# Mutations in a minibinder against a DUF4406 domain-containing protein

A lone tryptophan marks the binding site on the target, a DUF4406 domain-containing protein. The site is largely helical, with methionine, valines and leucines set among arginines and acidic residues. The binder is a 63-residue minibinder. All structures and outcomes described here are computed predictions, and none comes from an experiment.

Target sequence: MNRIYIAGPMSGVPGLNYPEFNSVAKGLRELGYHVENPAENTPPTCGSWEGYMRLAVAQLVTCDEIHMLRGWRQSRGALVEHRLAVDLGLLVSGAPA

Starting binder: GLDVKEILKKVDPALADAVELPGFPAMVVEFDGRWYVIVEGRAFEISEEEARAIKRKLRRLDQ

The predicted pose of the binder on its target:
Amino acid sequence: MNRIYIAGPMSGVPGLNYPEFNSVAKGLRELGYHVENPAENTPPTCGSWEGYMRLAVAQLVTCDEIHMLRGWRQSRGALVEHRLAVDLGLLVSGAPA
Amino acid sequence: GLDVKEILKKVDPALADAVELPGFPAMVVEFDGRWYVIVEGRAFEISEEEARAIKRKLRRLDQ
């Protein structure tokens, strides 16, 4: 079973874009993926962008694929995640580059 | 936050000037007894186990 990470824009307020992440996660799980969905993460104690990115790195290194949500190019976090995923040789799916 | 250029000056000074350029490849470094992945000009502290996993994937792509 392939492990897939979902990357994309999260608003500046936690939880605002979680419905899109969660909807995509549901669809990917129905297709048989083991999904790493950052909207389901427990927030880091520090609450900082760096703390969220530390969690993302830990999840992403276990994955075989990364799925990009629409608008990911405008997200600082998604750009970092995409660069790391490409360098790790993950299969990229979702919204175009 | 941790200064990526300070880390790279110790590891490979030529890379310290390049690390801020767009598209600079991700890399794993050990600095002062700790492990980091450097991605898009930022360093994120990782566990030794995570560092080994990343290095394994990077080596496969080189071969």

Mutations always refer to the binder. Each mutant is made from, and compared with, the best design so far, called the incumbent.

(1) I46A/L61N alters a loop isoleucine that grazes target R54 and V57, and a helix 3 leucine resting on target L88 and G89. The pair is predicted to be harmless, but is not kept. N61 retains both contacts and hydrogen-bonds to the backbone of target V86 and D87, perhaps offsetting lost packing between binder I54 and target L88.

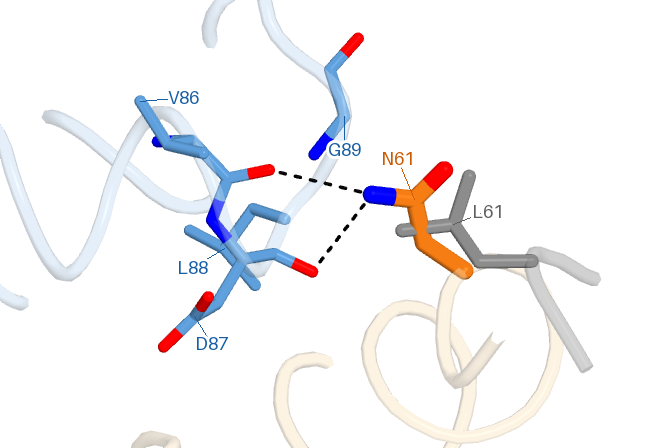
L61N, with the old side chain in gray, the new one in orange, and target V86, D87, L88 and G89 in blue. Throughout, dashed lines are the polar contacts of just the one model drawn; some don't hold up in repeat predictions, and the text doesn't count them.

(2) E50R/L58E changes helix 3, where binder E50 forms a salt bridge with target R54 and touches target A58, while L58 lies against target D87 and L88. The mutant scores far below the incumbent. No reliable binding mode emerges, plausibly because each mutation brings like charges together.

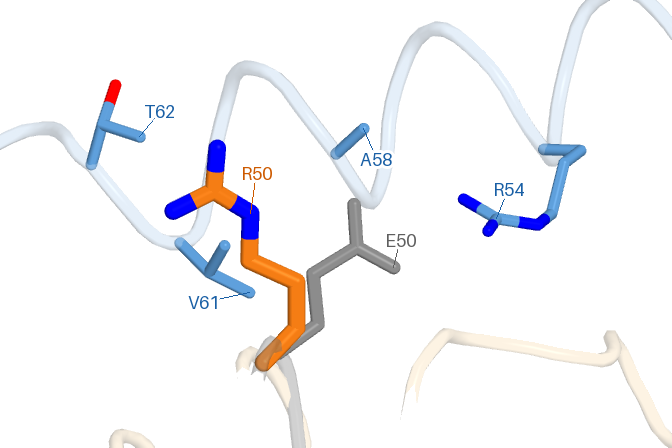
E50R with target R54, A58, V61 and T62.

(3) M27E replaces a strand 1 methionine that has no lasting target contact. The predicted effect is negative. The binder's placement becomes uncertain, which interface contacts do not explain; the methionine may support the binder's own fold.

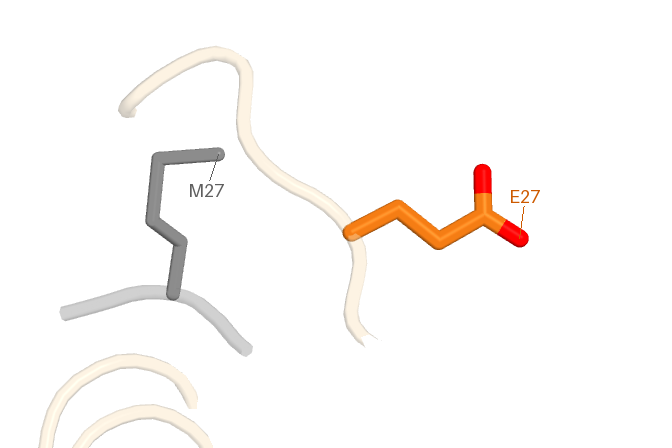
M27E, with no target residue near enough to draw.

(4) V37M/E40Q lengthens a strand 2 valine that brushes target V57 and L84, and neutralizes a loop glutamate lying on target V80 and R83. A large predicted loss follows, with no dependable pose. Methionine may crowd the interface, although the two effects cannot be separated.

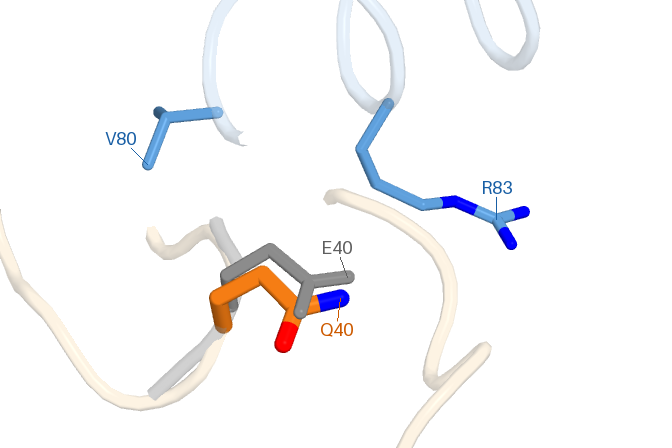
E40Q with target V80 and R83.

(5) R34K/K57Y changes a strand 2 arginine without a steady partner, and a helix 3 lysine that leans on target L88 and hydrogen-bonds to the backbone of target V61 and C63. The mutant is predicted to bind far more weakly. The complex is poorly defined, perhaps because tyrosine cannot reproduce the bonds of the lysine's amino group.

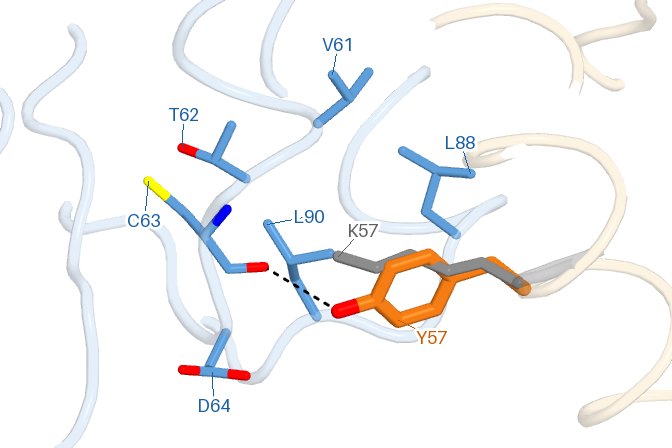
K57Y with target V61, T62, C63, D64, L88 and L90.

(6) V29I/I46V enlarges a strand 1 valine with no regular target contact and shortens the isoleucine skimming target R54 and V57. It scores level with the incumbent, which stays. V46 still grazes target V57, and such conservative changes probably disturb little.

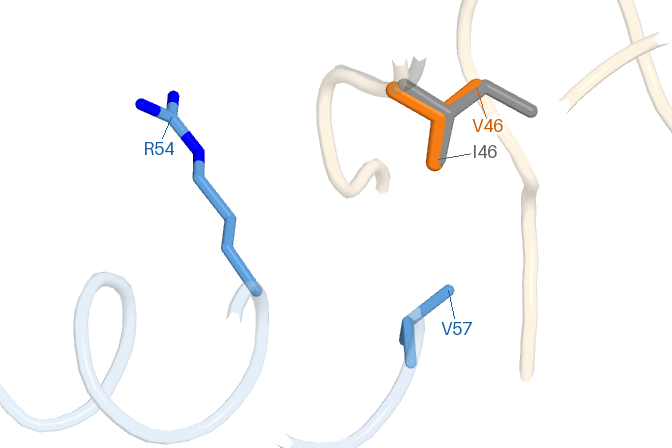
I46V with target R54 and V57.

(7) R42V/F44W alters two strand 3 residues that rest on target W49. R42 also pairs with target E50 and sits near target R76, while F44 meets target M53 and V80. The predicted effect is strongly negative, and no trustworthy pose remains. The lost salt bridge, an oversized ring, or both could be responsible.

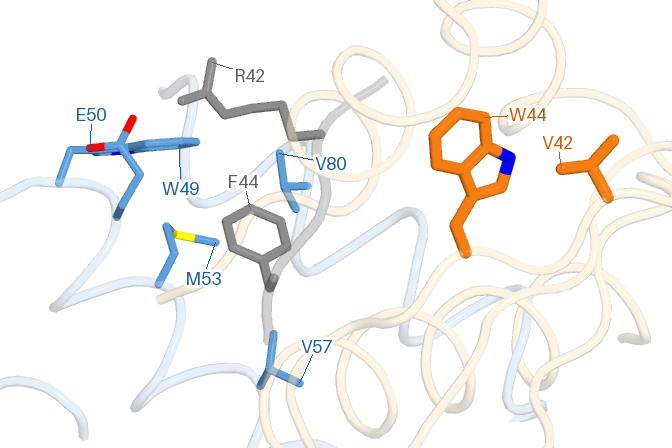
R42V/F44W with target W49, E50, M53, V57 and V80.

(8) K57V removes the lysine that reaches past target L88 to the backbone of target V61 and C63. This alone is predicted to be very harmful, leaving the binder without a settled position. Valine is short and its side chain cannot donate hydrogen bonds. Tyrosine also lacks the flexible, amine-tipped chain, suggesting that this lysine is an anchor.

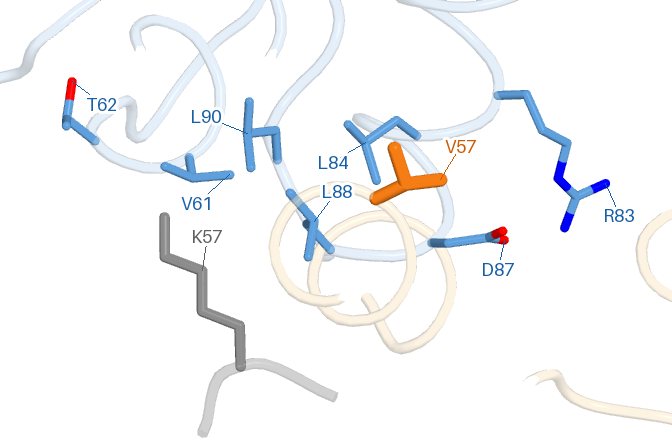
K57V with target residues including V61, T62 and L88.

(9) E40L replaces the loop glutamate lying against target V80 and R83. The mutant scores above the starting design and becomes the incumbent. L40 touches the same two residues, so the likely advantage is chemical: leucine suits the valine and the hydrocarbon stem of the arginine, with no carboxylate to strip of water.

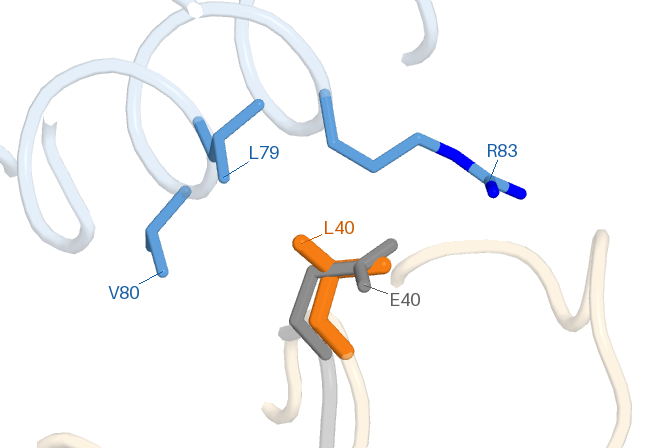
E40L with target L79, V80 and R83.

(10) E45Q/L61S changes a strand 3 glutamate now only brushing target R54, and the leucine on target L88. The prediction is essentially unchanged, and neither mutation is retained. S61 trades packing for a hydrogen bond to the backbone of target D87, apparently an even exchange.

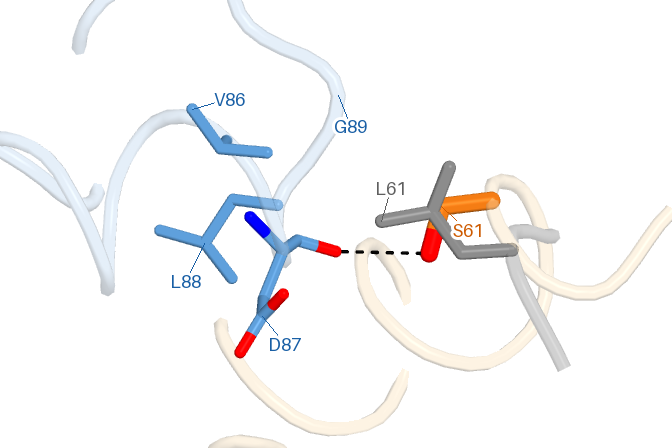
L61S with target V86, D87, L88 and G89.

(11) A26V/A53I enlarges two alanines. A26, in a loop, touches target D87 and hydrogen-bonds to it through the backbone; A53, in helix 3, has no stable contact. The result is a predicted gain, and both are carried forward. V26 adds target L84 and I53 reaches target V61. Either nonpolar contact may outweigh the loss of binder G23's bond to target R83 and binder V37's packing on target V57.

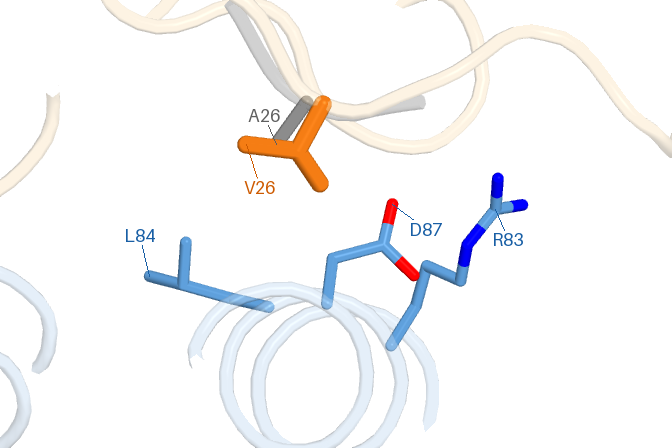
A26V with target R83, L84 and D87.

(12) K57Y/L58D replaces the lysine bonded to target V61 and C63, and the leucine covering target D87 and L88. It scores far below the incumbent and has no convincing pose. Beyond the loss of lysine, aspartate probably repels target D87, as glutamate may in mutant 2.

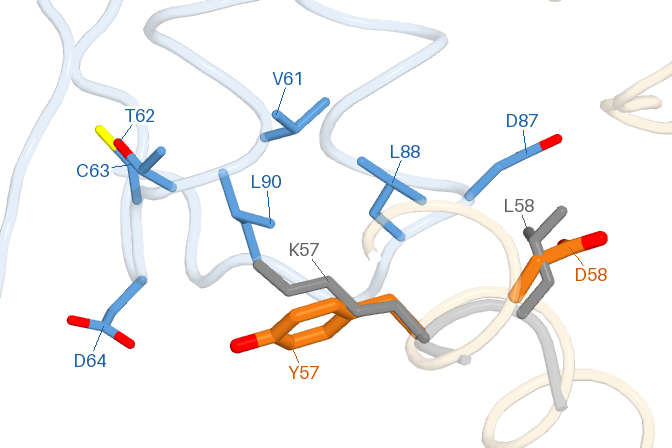
K57Y/L58D with target residues including V61, C63, D87 and L88.

(13) V26F/I53A puts a ring where valine meets target L84 and D87, and trims the isoleucine on target V61. The predicted loss is large, and the docking becomes unreliable. Because earlier incumbents dock with A53, crowding by phenylalanine is the likelier cause, though it is not isolated.

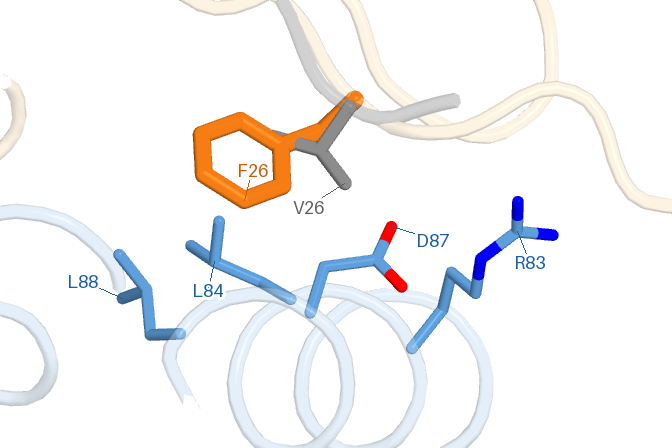
V26F with target R83, L84, D87 and L88.

(14) E50V/L61A changes the glutamate now resting only on target A58, and the leucine against target L88 and G89. The mutant is predicted to bind more tightly and takes over as incumbent. V50 covers target A58 and V61, while A61 merely skims target D87, L88 and G89. The added nonpolar packing is a plausible cause, but neither mutation is tested alone.

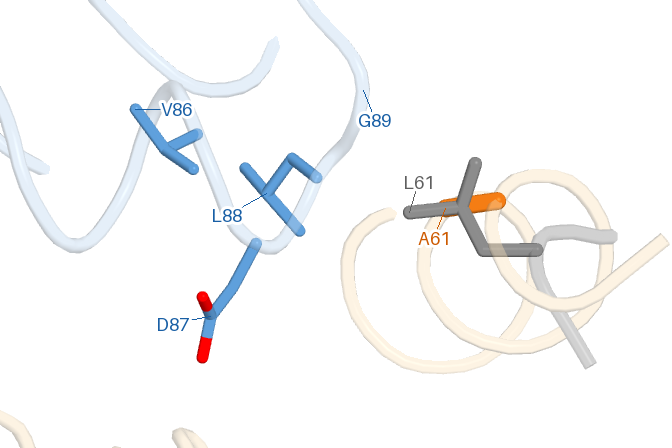
L61A with target V86, D87, L88 and G89.

(15) G23Y/L40W puts aromatics in place of a loop glycine grazing target R83 and the leucine on target L79, V80 and R83. It scores below the incumbent. Both positions keep their partners, but binder V50 loses target V61, so the extra bulk may shift the binder.

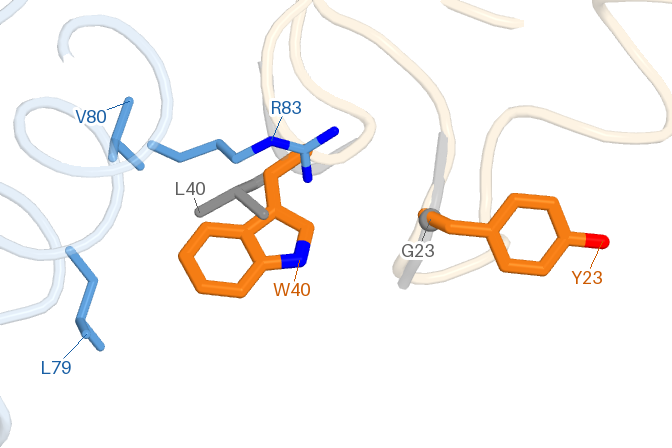
G23Y/L40W with target L79, V80 and R83.

(16) R34K/R59E replaces arginines in strand 2 and helix 3, neither in sustained contact with the target. The predicted effect is neutral, and the incumbent stands. The new residues also lack partners, which points to K57Y as the damaging part of mutant 5.

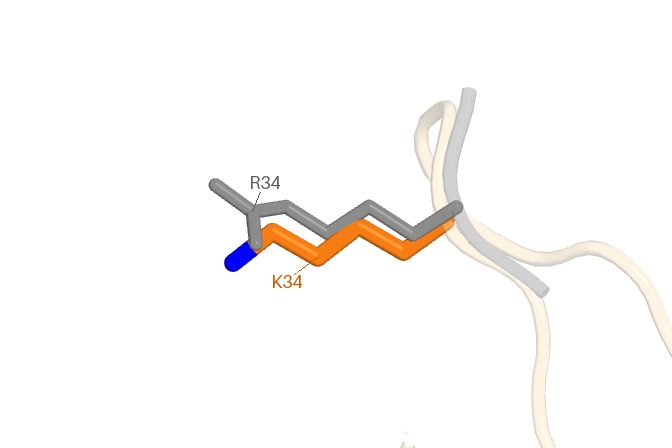
R34K, with no target residue near enough to draw.

(17) V26Y replaces the valine that sits on target L84 and D87 and bonds to the latter through the backbone. It is predicted to be very harmful. Y26 loses steady contact, and binder M27 takes over its packing partners. Binder F24 loses its bond to target R83, and binder L58 leaves target D87. As with phenylalanine, the ring seems too large.

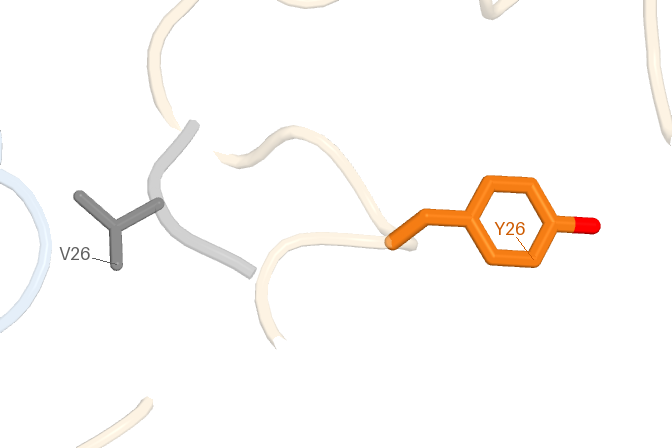
V26Y, with no target residue near enough to draw.

(18) L40K/E45A changes the leucine against target L79, V80 and R83, and the glutamate lightly touching target R54. Predicted binding is far weaker. Neither new residue holds a target contact. Repulsion between lysine and target R83 is a reasonable explanation, although E45A may contribute.

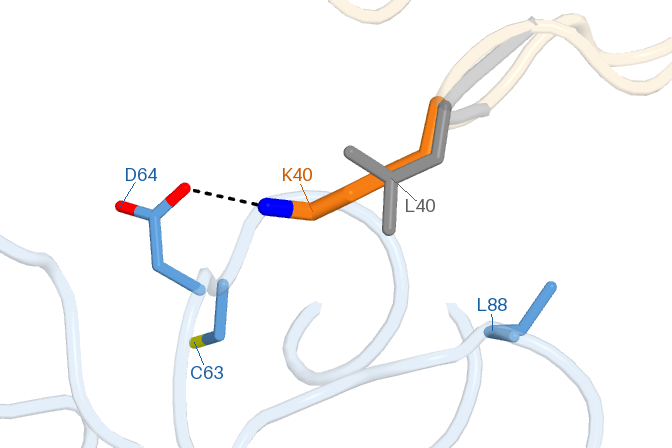
L40K with target C63, D64 and L88.

(19) D3S/G23D alters a loop aspartate with no consistent partner and the glycine next to target R83. It scores about the same as the incumbent and is not adopted. S3 gains no contact and D23 only brushes the arginine, apparently forming no useful salt bridge.

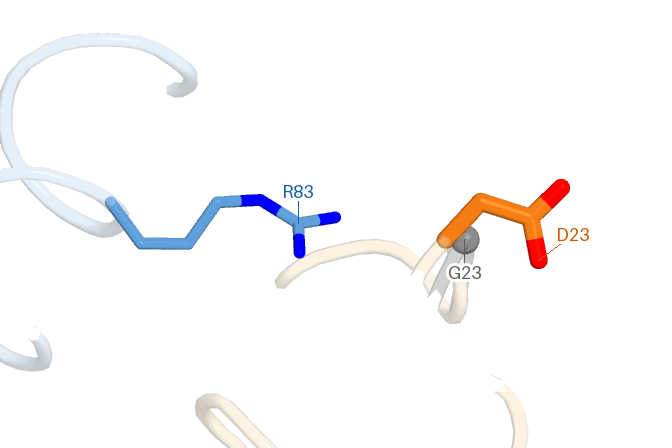
G23D with target R83.

The best design is mutant 14, which carries A26V/E40L/E50V/A53I/L61A. It scores far above the start, and its interface is predicted with confidence.

Final binder: GLDVKEILKKVDPALADAVELPGFPVMVVEFDGRWYVIVLGRAFEISEEVARIIKRKLRRADQ

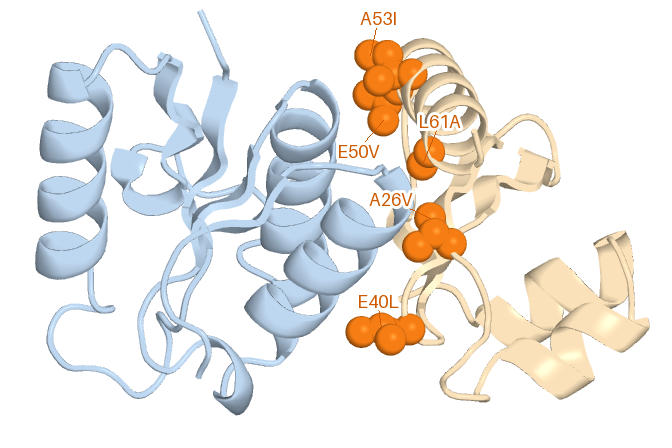
The final complex, with the target in pale blue, the binder in pale orange and the side chains that differ from the start as orange spheres.

Against this target, the predictions favor medium-sized aliphatic side chains: binder V26 on target L84 and D87, L40 on target L79, V80 and R83, and V50 and I53 around target V61. These extend the original packing of binder V39 and I54, which are never mutated, and of R42 and F44, which appear best left on target W49. The predictions also favor keeping binder K57 for its bonds to the target backbone, and L58 against target D87 and L88. Backbone hydrogen bonds from binder P22 and F24 to target R83, and from V26 to target D87, complete the interface. Binder position 61 accepts small or polar residues.

The predictions disfavor replacing K57, placing an aromatic ring at binder position 26, or putting glutamate at 27. On the weaker evidence of paired mutations, they also disfavor acids at binder position 58, arginine at 50, and lysine or tryptophan at 40.